An arginine stands beside a patch of greasy side chains on the strands of our target, the pilus assembly protein PilP from Rhodobacterales. Our binder is a nanobody of 119 residues. Every structure and every verdict on binding here comes from computation, with nothing measured at the bench.

The target sequence: MTQMNAGGTTPPNVASKATTRVPMSKNRPMVIGIFGPENDLTALVRLPGGKTTKVQRGERLTGKQVVRIDSEGLVLARGGREERLALP

The starting nanobody: QVKLQESGGGLVQPGESLTLSCAVSVRLADAMGVGWYRQAPGKQREMVASIYGGDLTIYLDSVKGRFTVSRDNTKNTVKLQMNSLKPEDTAIYYCNAIREEDDPLTAYWGQGTQVTVSS

Structure prediction before any mutation:
């Protein structure tokens, strides 16, 4: 138990995310942080051009509505189409 | 190769303080985000305190006022000062960085350091 931090041991779920590549382009919004209480999460998004903004469910981002935020990303909707932006 | 190494964890009593430190092998000035996450057994990882871009600092609500995150770009270290520790703060704490120059963006993680607050 006190040896869980012993050298060389890869943290379980964290290590799997550390090796995951997120296919994001510089011309798209990128989720860089998610925080807050589990029923009222906020996402921190880096916009094209480098500005950072916070959004919550029901707010607009790049002309689209944020319809869901969970611990791994958010979902945008416009015109009946949904798009998921994942946390890296 | 990006490496992050945490230190400073341990076993403490409720109300005591700990300082976690993270040594980062790349320039912190080039990081888009750096910070601390934690994961308790059987729970999902959660962000505890992070610094983004132009020094935007964000804290988990339950630690706000008790924890302070800071970075020293000269020493390439990120620190988490943890005051007034509670049993619910018990977890493995991980240092995290997102490098601005990566395309696609990649999250880098340390090995973790255990913090245990007796109940």
């Amino acid at each position: 138990m006190t040896q869980m931090n012993a050298g060389g041991t890869t943290p379980p779920n964290v290590a799997s995310k550390a090796t995951t590549r997120v296919p994001m382009s510089k011309n798209r919004p990128m989720v860089i942080g998610i925080f807050g209480p589990e029923n009222d999460l906020t996402a921190l998004v880096r916009l094209p051009g480098g500005k950072t903004t916070k959004v919550q469910r029901g707010e607009r981002l790049t002309g689209k509505q944020v319809v869901r935020i969970d611990s791994e990303g958010l979902v945008l909707a416009r015109g009946g189409r949904e798009e998921r932006l994942a946390l890296p | 190769q990006v490496k992050l190494q945490e230190s400073g964890g341990g076993l403490v009593q409720p109300g005591e303080s700990l300082t976690l430190s993270c040594a980062v092998s790349v320039r912190l000035a080039d990081a888009m985000g750096v910070g601390w996450y934690r994961q308790a057994p059987g729970k999902q990882r959660e962000m505890v305190a992070s610094i983004y871009g132009g020094d935007l600092t964000i804290y988990l609500d339950s630690v706000k006022g008790r924890f302070t995150v800071s970075r020293d770009n000269t020493k390439n270290t990120v620190k988490l000062q943890m005051n007034s520790l509670k049993p619910e703060d018990t977890a493995i704490y991980y240092c995290n960085a997102i490098r601005e120059e990566d395309d696609p963006l990649t999250a880098y993680w340390g090995q973790g350091t255990q913090v245990t607050v007796s109940s």

Numbering runs sequentially along each chain, without an antibody scheme. That arginine, the target's R46, begins in a salt bridge with binder E100, while binder M47, Y52, L56 and I58 cover the patch formed by target I32, F35 and L44. Each mutant is made from the best design so far, which we call the parent sequence.

What happens with Y52I+E100Y+L105R, when Y52 rests on the target's I32 and L44, E100 pairs with its R46, and L105 lies against its M30 and P88? Predicted binding is much weaker, and no reliable bound arrangement emerges. Losing a salt bridge and putting a charge on a greasy surface could both contribute.

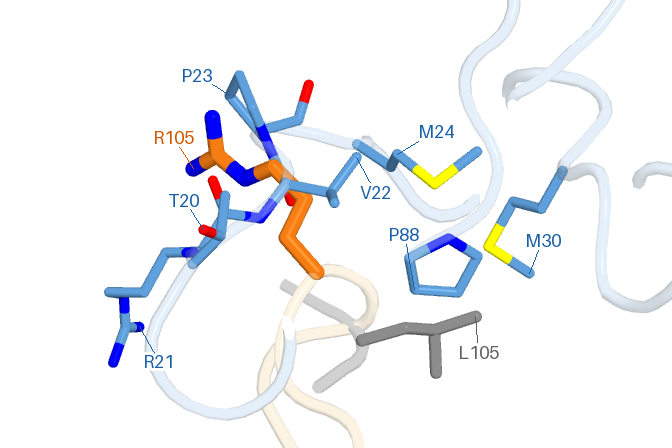
L105R, overlaid on the earlier pose near target M30 and P88, with the old side chain gray, the new one orange and target residues blue. Each close-up shows one of several predicted models, with close polar atoms joined by dashes; only those that persist from model to model count as bonds in the text.

How about D103K+L105Y+T106I, all in CDR3? D103 grazes the target's M24 and K26, L105 sits on its M30 and P88, and T106 has no lasting partner. This mutant is predicted to bind far worse and cannot be placed with confidence. Tyrosine may be too bulky for the leucine's place, though the swaps cannot be separated.

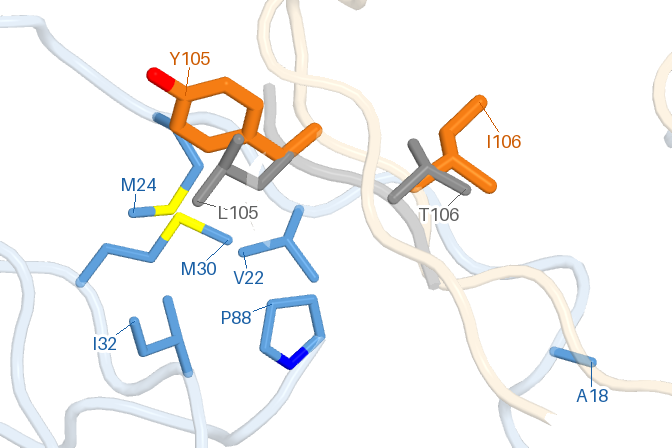
L105Y and T106I near target V22, M30 and P88.

What would you expect from Y52F+G54E+D103G? Y52 covers the target's I32 and L44, G54 has no steady contact, and D103 brushes target M24 and K26. Predicted affinity is much higher, and this becomes the parent sequence. F52 keeps the same partners, E54 finds none, and G103 skims target M24, while the nanobody shifts to set its A107 on target P88. Glycine may let CDR3 settle more comfortably, but the gain belongs to the swaps as a group.

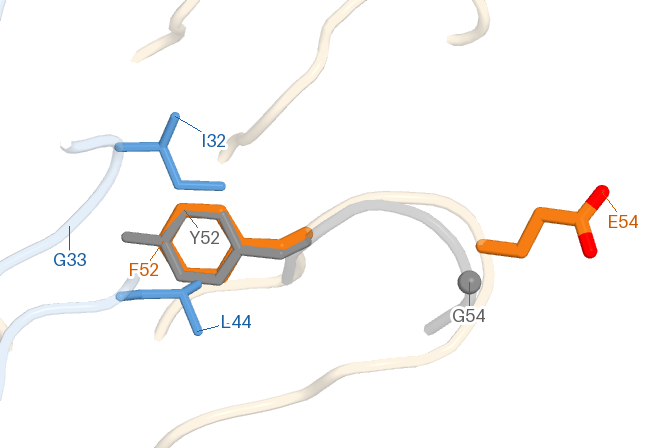
Y52F and G54E, with target I32, G33 and L44.

Where does I98L+P104D+A107W take us? I98 touches the target's I32 and P88, P104 skims its R21 through M24, and A107 rests on its P88. Predicted binding is weaker. Yet D104 forms a salt bridge with target R21, and W107 spreads over target M4, T20, V22, I32 and P88. Meanwhile, binder positions 98 and 105 lose P88, and binder L56 leaves target L44. The new contacts seem to cost more valuable old ones.

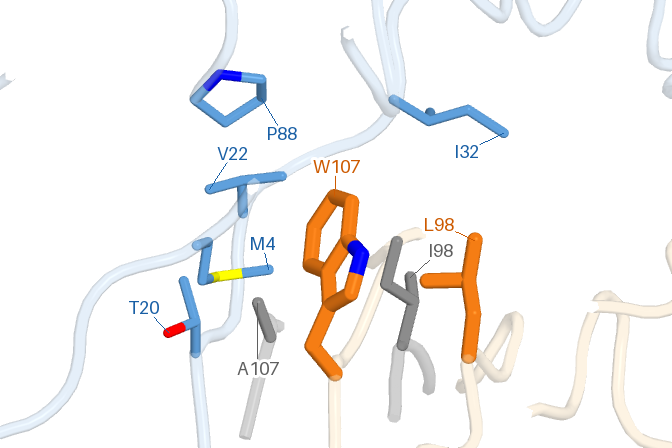
A107W and I98L among target M4, T20, V22, I32 and P88.

How does F52W+E101Y+L105Y fare? F52 lies on the target's I32 and L44, E101 has no steady partner, and L105 touches target M30 and P88 while its backbone hydrogen-bonds to target V22. Predicted affinity is far lower, with no dependable pose. Enlarging two packed side chains together may crowd the interface.

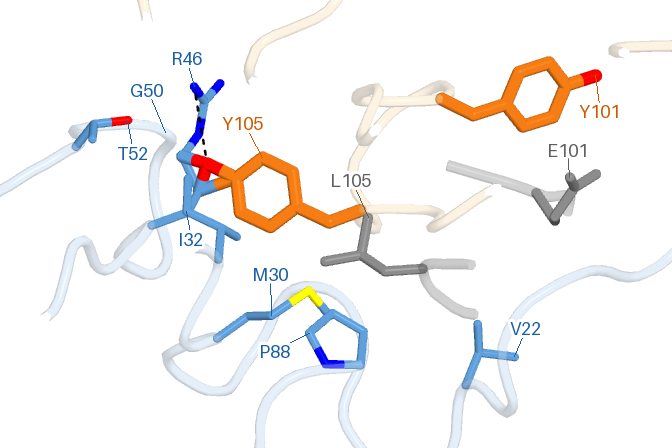
L105Y and E101Y, with target M30, R46 and P88.

And F52I+I98F+E100F, given that F52 meets the target's I32 and L44, I98 its I32 and P88, and E100 now its M24? The mutant is predicted to bind much worse, and its placement is uncertain. Every incoming residue is hydrophobic, which suggests that greasiness without a matching shape is not enough.

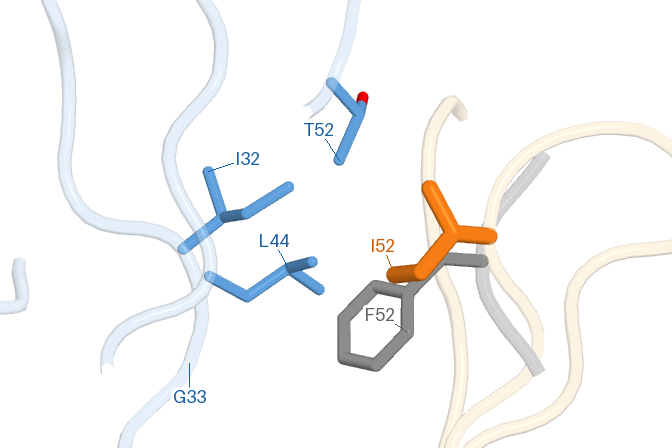
F52I beside target I32, G33, L44 and T52.

What of E101I+G103A+P104T? E101 has no regular contact, G103 grazes the target's M24, and P104 brushes its R21 through M24. Predicted binding is weaker. In a shifted pose, A103 makes a backbone hydrogen bond with target M24 and T104 leans on target R21. These contacts do not explain the loss.

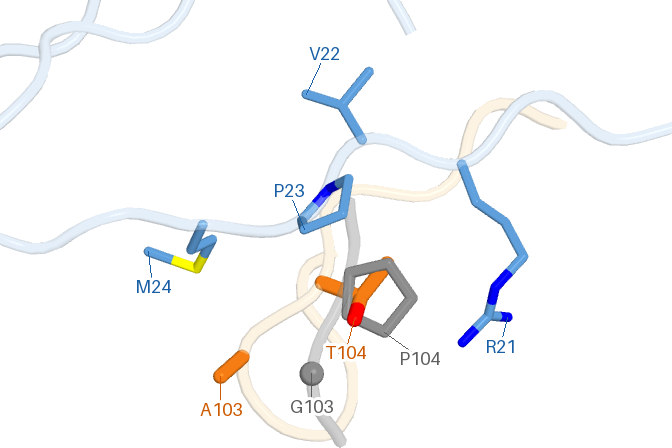
P104T and G103A along target R21 through M24.

What does G103V do alone, replacing a glycine that only skims the target's M24? Predicted affinity is about the same, so the parent sequence stays. V103 grazes target V22, and as the pose moves, binder W109 gains target M4 while binder M32 loses target R46. Apparently position 103 can accommodate more than glycine.

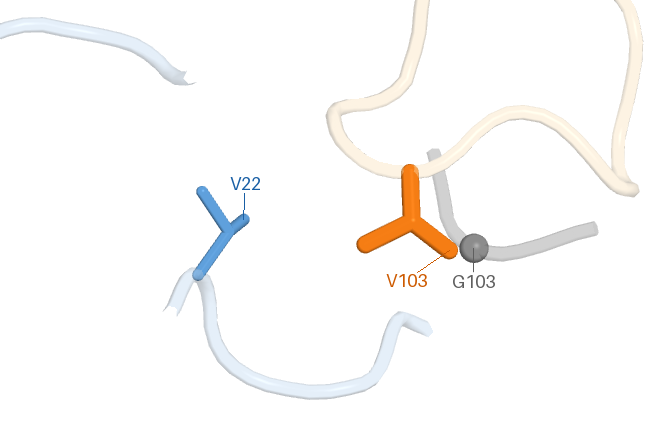
G103V next to target V22.

Suppose we make I98N, where the isoleucine spans the target's I32 and P88: what follows? Predicted binding is much weaker, and no trustworthy complex is found. Asparagine's amide favors hydrogen-bonding partners, which those hydrocarbon side chains cannot offer, so the likely cause is lost hydrophobic packing.

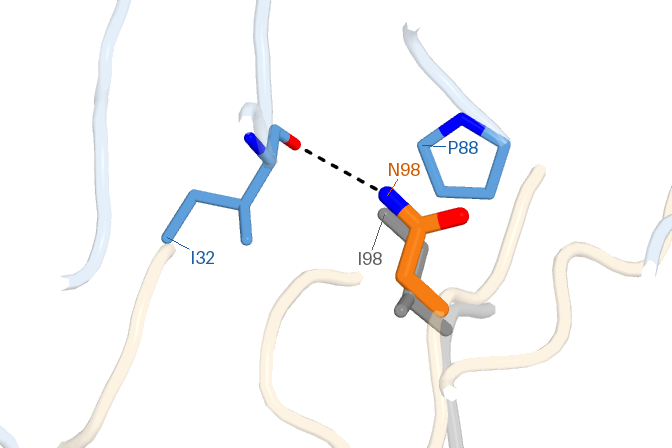
I98N with target I32 and P88.

How will E100I turn out, when the glutamate lies against the target's M24? It is predicted to bind worse. I100 still touches M24 in a shifted pose, so the contacts give no clear reason. Perhaps a negative charge is useful near target R46 even without a steady salt bridge.

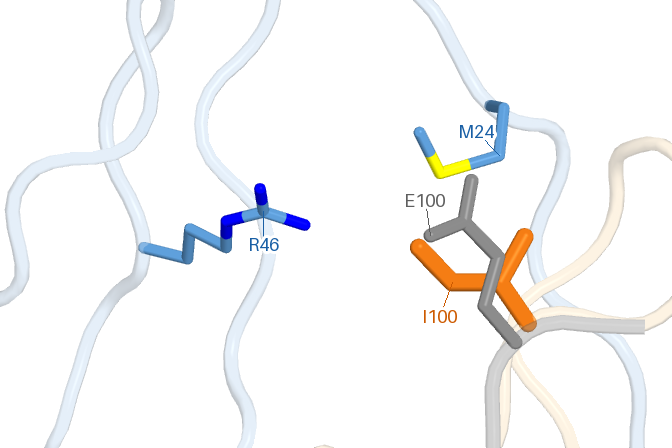
E100I with target M24 and R46.

What comes of E101G+T106I+A107F? E101 lacks a steady partner, T106 brushes the target's T19 and R21, and A107 sits on its P88. Predicted affinity is lower. F107 reaches target I32 and P88, but binder I98 and L105 both lose P88, and binder I58 loses target L44. As with tryptophan, a large ring at 107 may displace its neighbors, although other swaps accompany it.

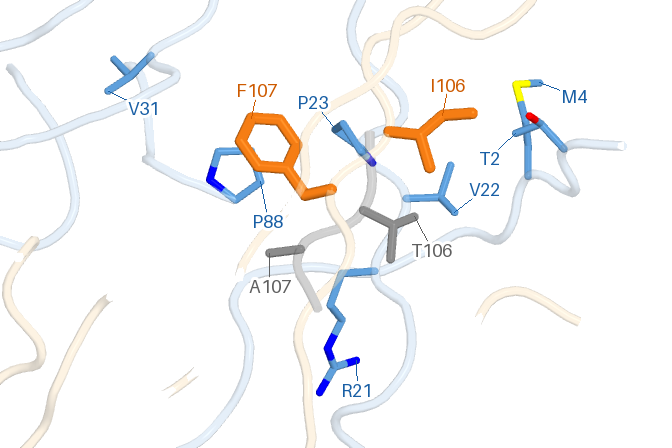
A107F and T106I near target R21, V22 and P88.

Which way does F52L+P104V+L105F go? F52 covers the target's I32 and L44, P104 skims its R21 through M24, and L105 meets its M30, P88 and V22 backbone. Predicted binding is far weaker, leaving no credible pose to inspect. Leucine and phenylalanine have traded places, so shape is a likelier culprit than polarity, and losing proline may also loosen the loop.

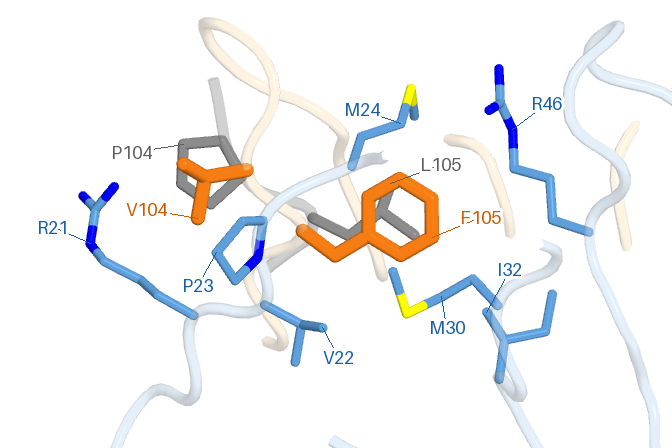
L105F and P104V near target V22, M24 and M30.

What about M32V in CDR1, where the methionine leans on the target's R46? This mutant is predicted to bind better and becomes the parent sequence. The pose adjusts, and binder V32 now rests on target I32. A short, branched hydrocarbon probably suits that isoleucine better than a long, flexible chain suited the arginine.

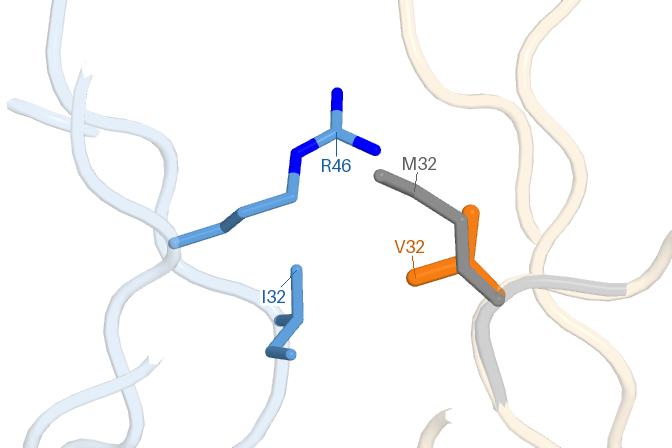
M32V with target I32 and R46, the old binder overlaid on the new pose.

How does this parent sequence take F52I+D102N+L105K? F52 contacts the target's I32 and L44, D102 has no lasting partner, and L105 contacts target M30 and P88. Predicted affinity is much lower, and the nanobody finds no convincing position. Removing the ring at 52 and bringing lysine to a nonpolar spot are both plausible causes.

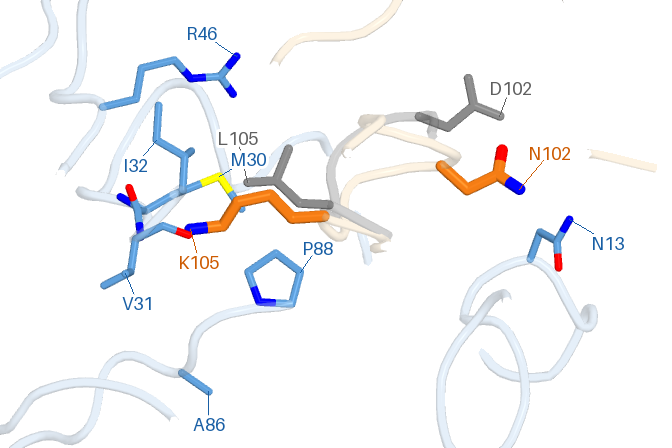
L105K and D102N, overlaid on the earlier pose near target M30, R46 and P88.

What is your guess for A107L, with the alanine resting on the target's P88? Predicted binding is much weaker. L107 only grazes target T19 and P88, and the shifted nanobody loses the contact between its I98 and P88. This single swap supports what the rings suggested: a larger residue at 107 seems to pry position 98 off the proline.

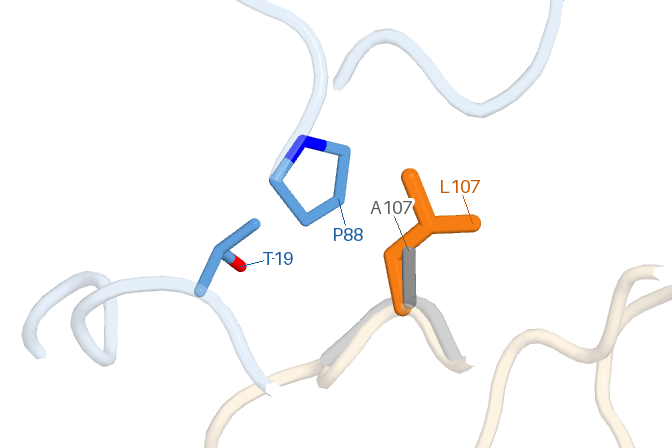
A107L with target T19 and P88, the old binder overlaid on the new pose.

And V32S+P104V+L105R, where V32 touches the target's I32, P104 brushes its M30, and L105 lies on its M30 and P88? The mutant is predicted to bind far worse, without a reliable pose. Two nonpolar contact residues turn polar or charged together, which probably undermines the packing.

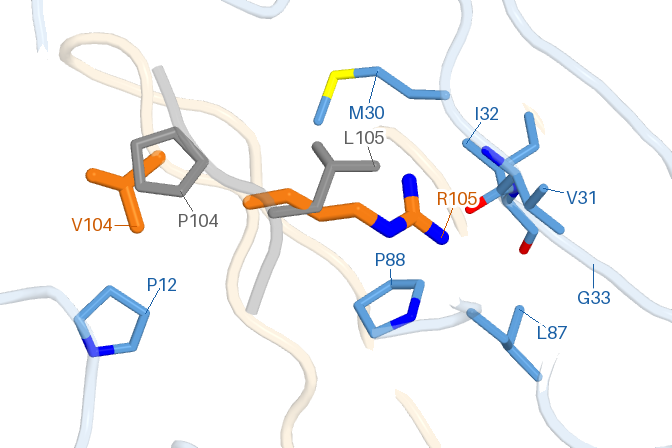
L105R and P104V, overlaid on the earlier pose near target M30, I32 and P88.

What does L105I bring, exchanging the leucine on the target's M30 and P88 for its isomer? Predicted affinity is far lower. I105 keeps M30, but neither it nor binder I98 holds P88. The nanobody shifts, with backbone hydrogen bonds from its I105 to target V22 and its A107 to target T20. Branching closer to the backbone seems to spoil the fit around the proline, and those bonds do not appear to compensate.

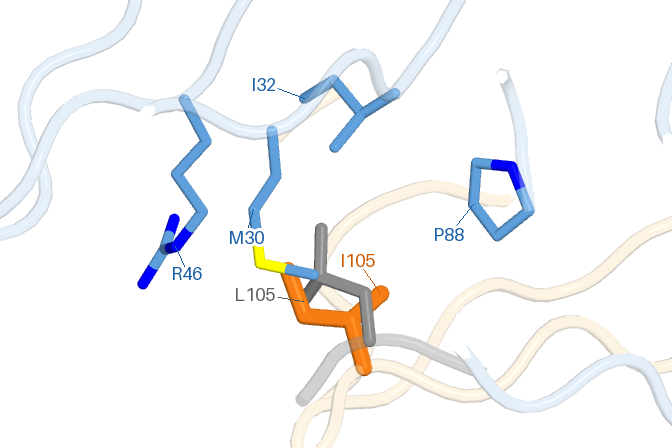
L105I with target M30, I32, R46 and P88, the old binder overlaid on the new pose.

What if F52Y restores the hydroxyl to the ring lying on the target's I32 and L44? Predicted binding is essentially unchanged, and the parent sequence keeps F52. Y52 retains both partners and adds a hydrogen bond to the backbone of I32, which may only repay the cost of taking the hydroxyl out of water.

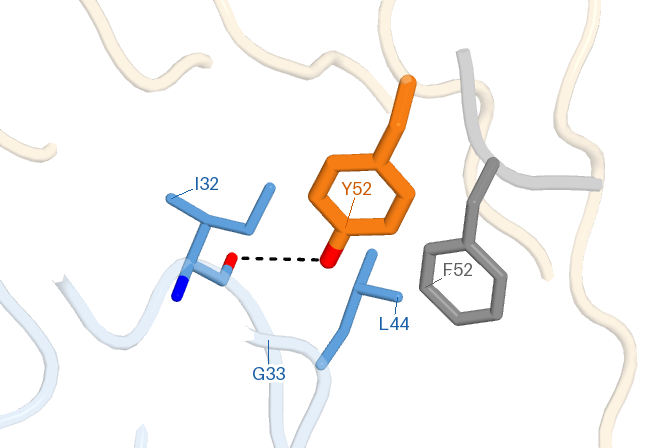
F52Y beside target I32, G33 and L44.

Where does A29S+G103D+T106A land? A29 has no steady contact, the backbone of G103 now hydrogen-bonds to the target's S25, and T106 grazes target P88. Predicted binding is much weaker. D103 loses that bond and merely brushes target M24, S29 and A106 have no steady partners, and binder I98 comes off P88. Aspartate at 103 is a suspect, since its removal accompanied the earlier large gain, but neither mutant isolates it.

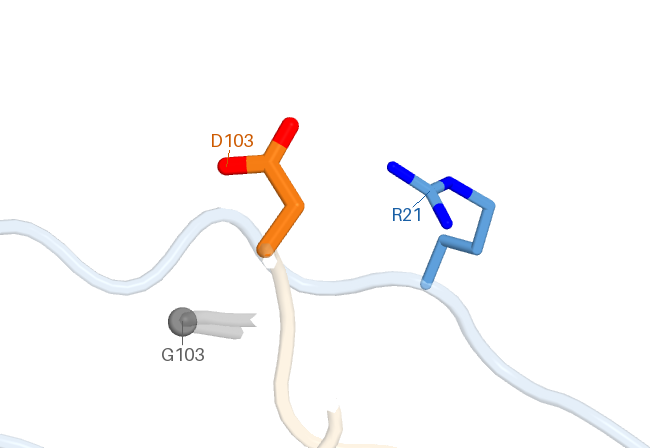
G103D with target R21, the old binder overlaid on the new pose.

The best design overall carries M32V+Y52F+G54E+D103G. It is predicted to bind far better than the start, with moderate confidence in the modelled interface.

Its sequence: QVKLQESGGGLVQPGESLTLSCAVSVRLADAVGVGWYRQAPGKQREMVASIFGEDLTIYLDSVKGRFTVSRDNTKNTVKLQMNSLKPEDTAIYYCNAIREEDGPLTAYWGQGTQVTVSS

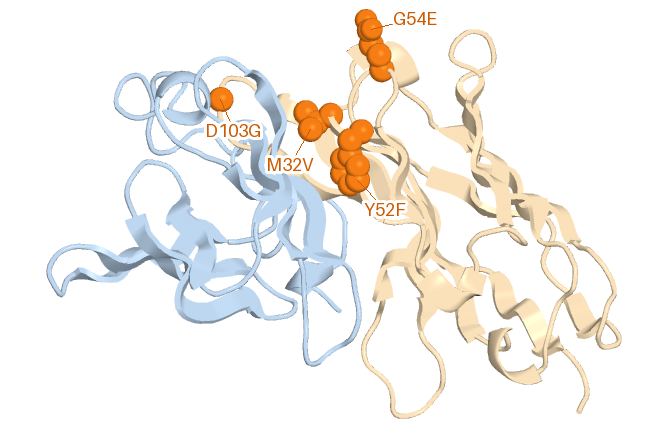
The final complex, with the target pale blue, the binder pale orange and the side chains changed from the start as orange spheres.

So what does this target want? The predictions favor a closely fitted hydrophobic cover for its M30, I32, F35, L44 and P88. On the binder, that means valine at 32 against target I32, phenylalanine or tyrosine at 52 over target I32 and L44, and a cluster around target P88 made of isoleucine at 98, leucine at 105 and a small alanine at 107. Binder M47, L56 and I58 complete the cover, though no swap tests them. At the polar edge, the favored design has glutamate at 100, engaging target R46 and S25, and glycine at 103, whose backbone bonds to S25, although valine is tolerated there in an earlier parent sequence.

The predictions disfavor bulk at 107, a polar residue at 98, a hydrophobic replacement at 100, and every tested departure from leucine at 105, even its isomer. Extra contacts along the target's T19 through V22 bring no predicted gain when the binder loosens its hold on P88.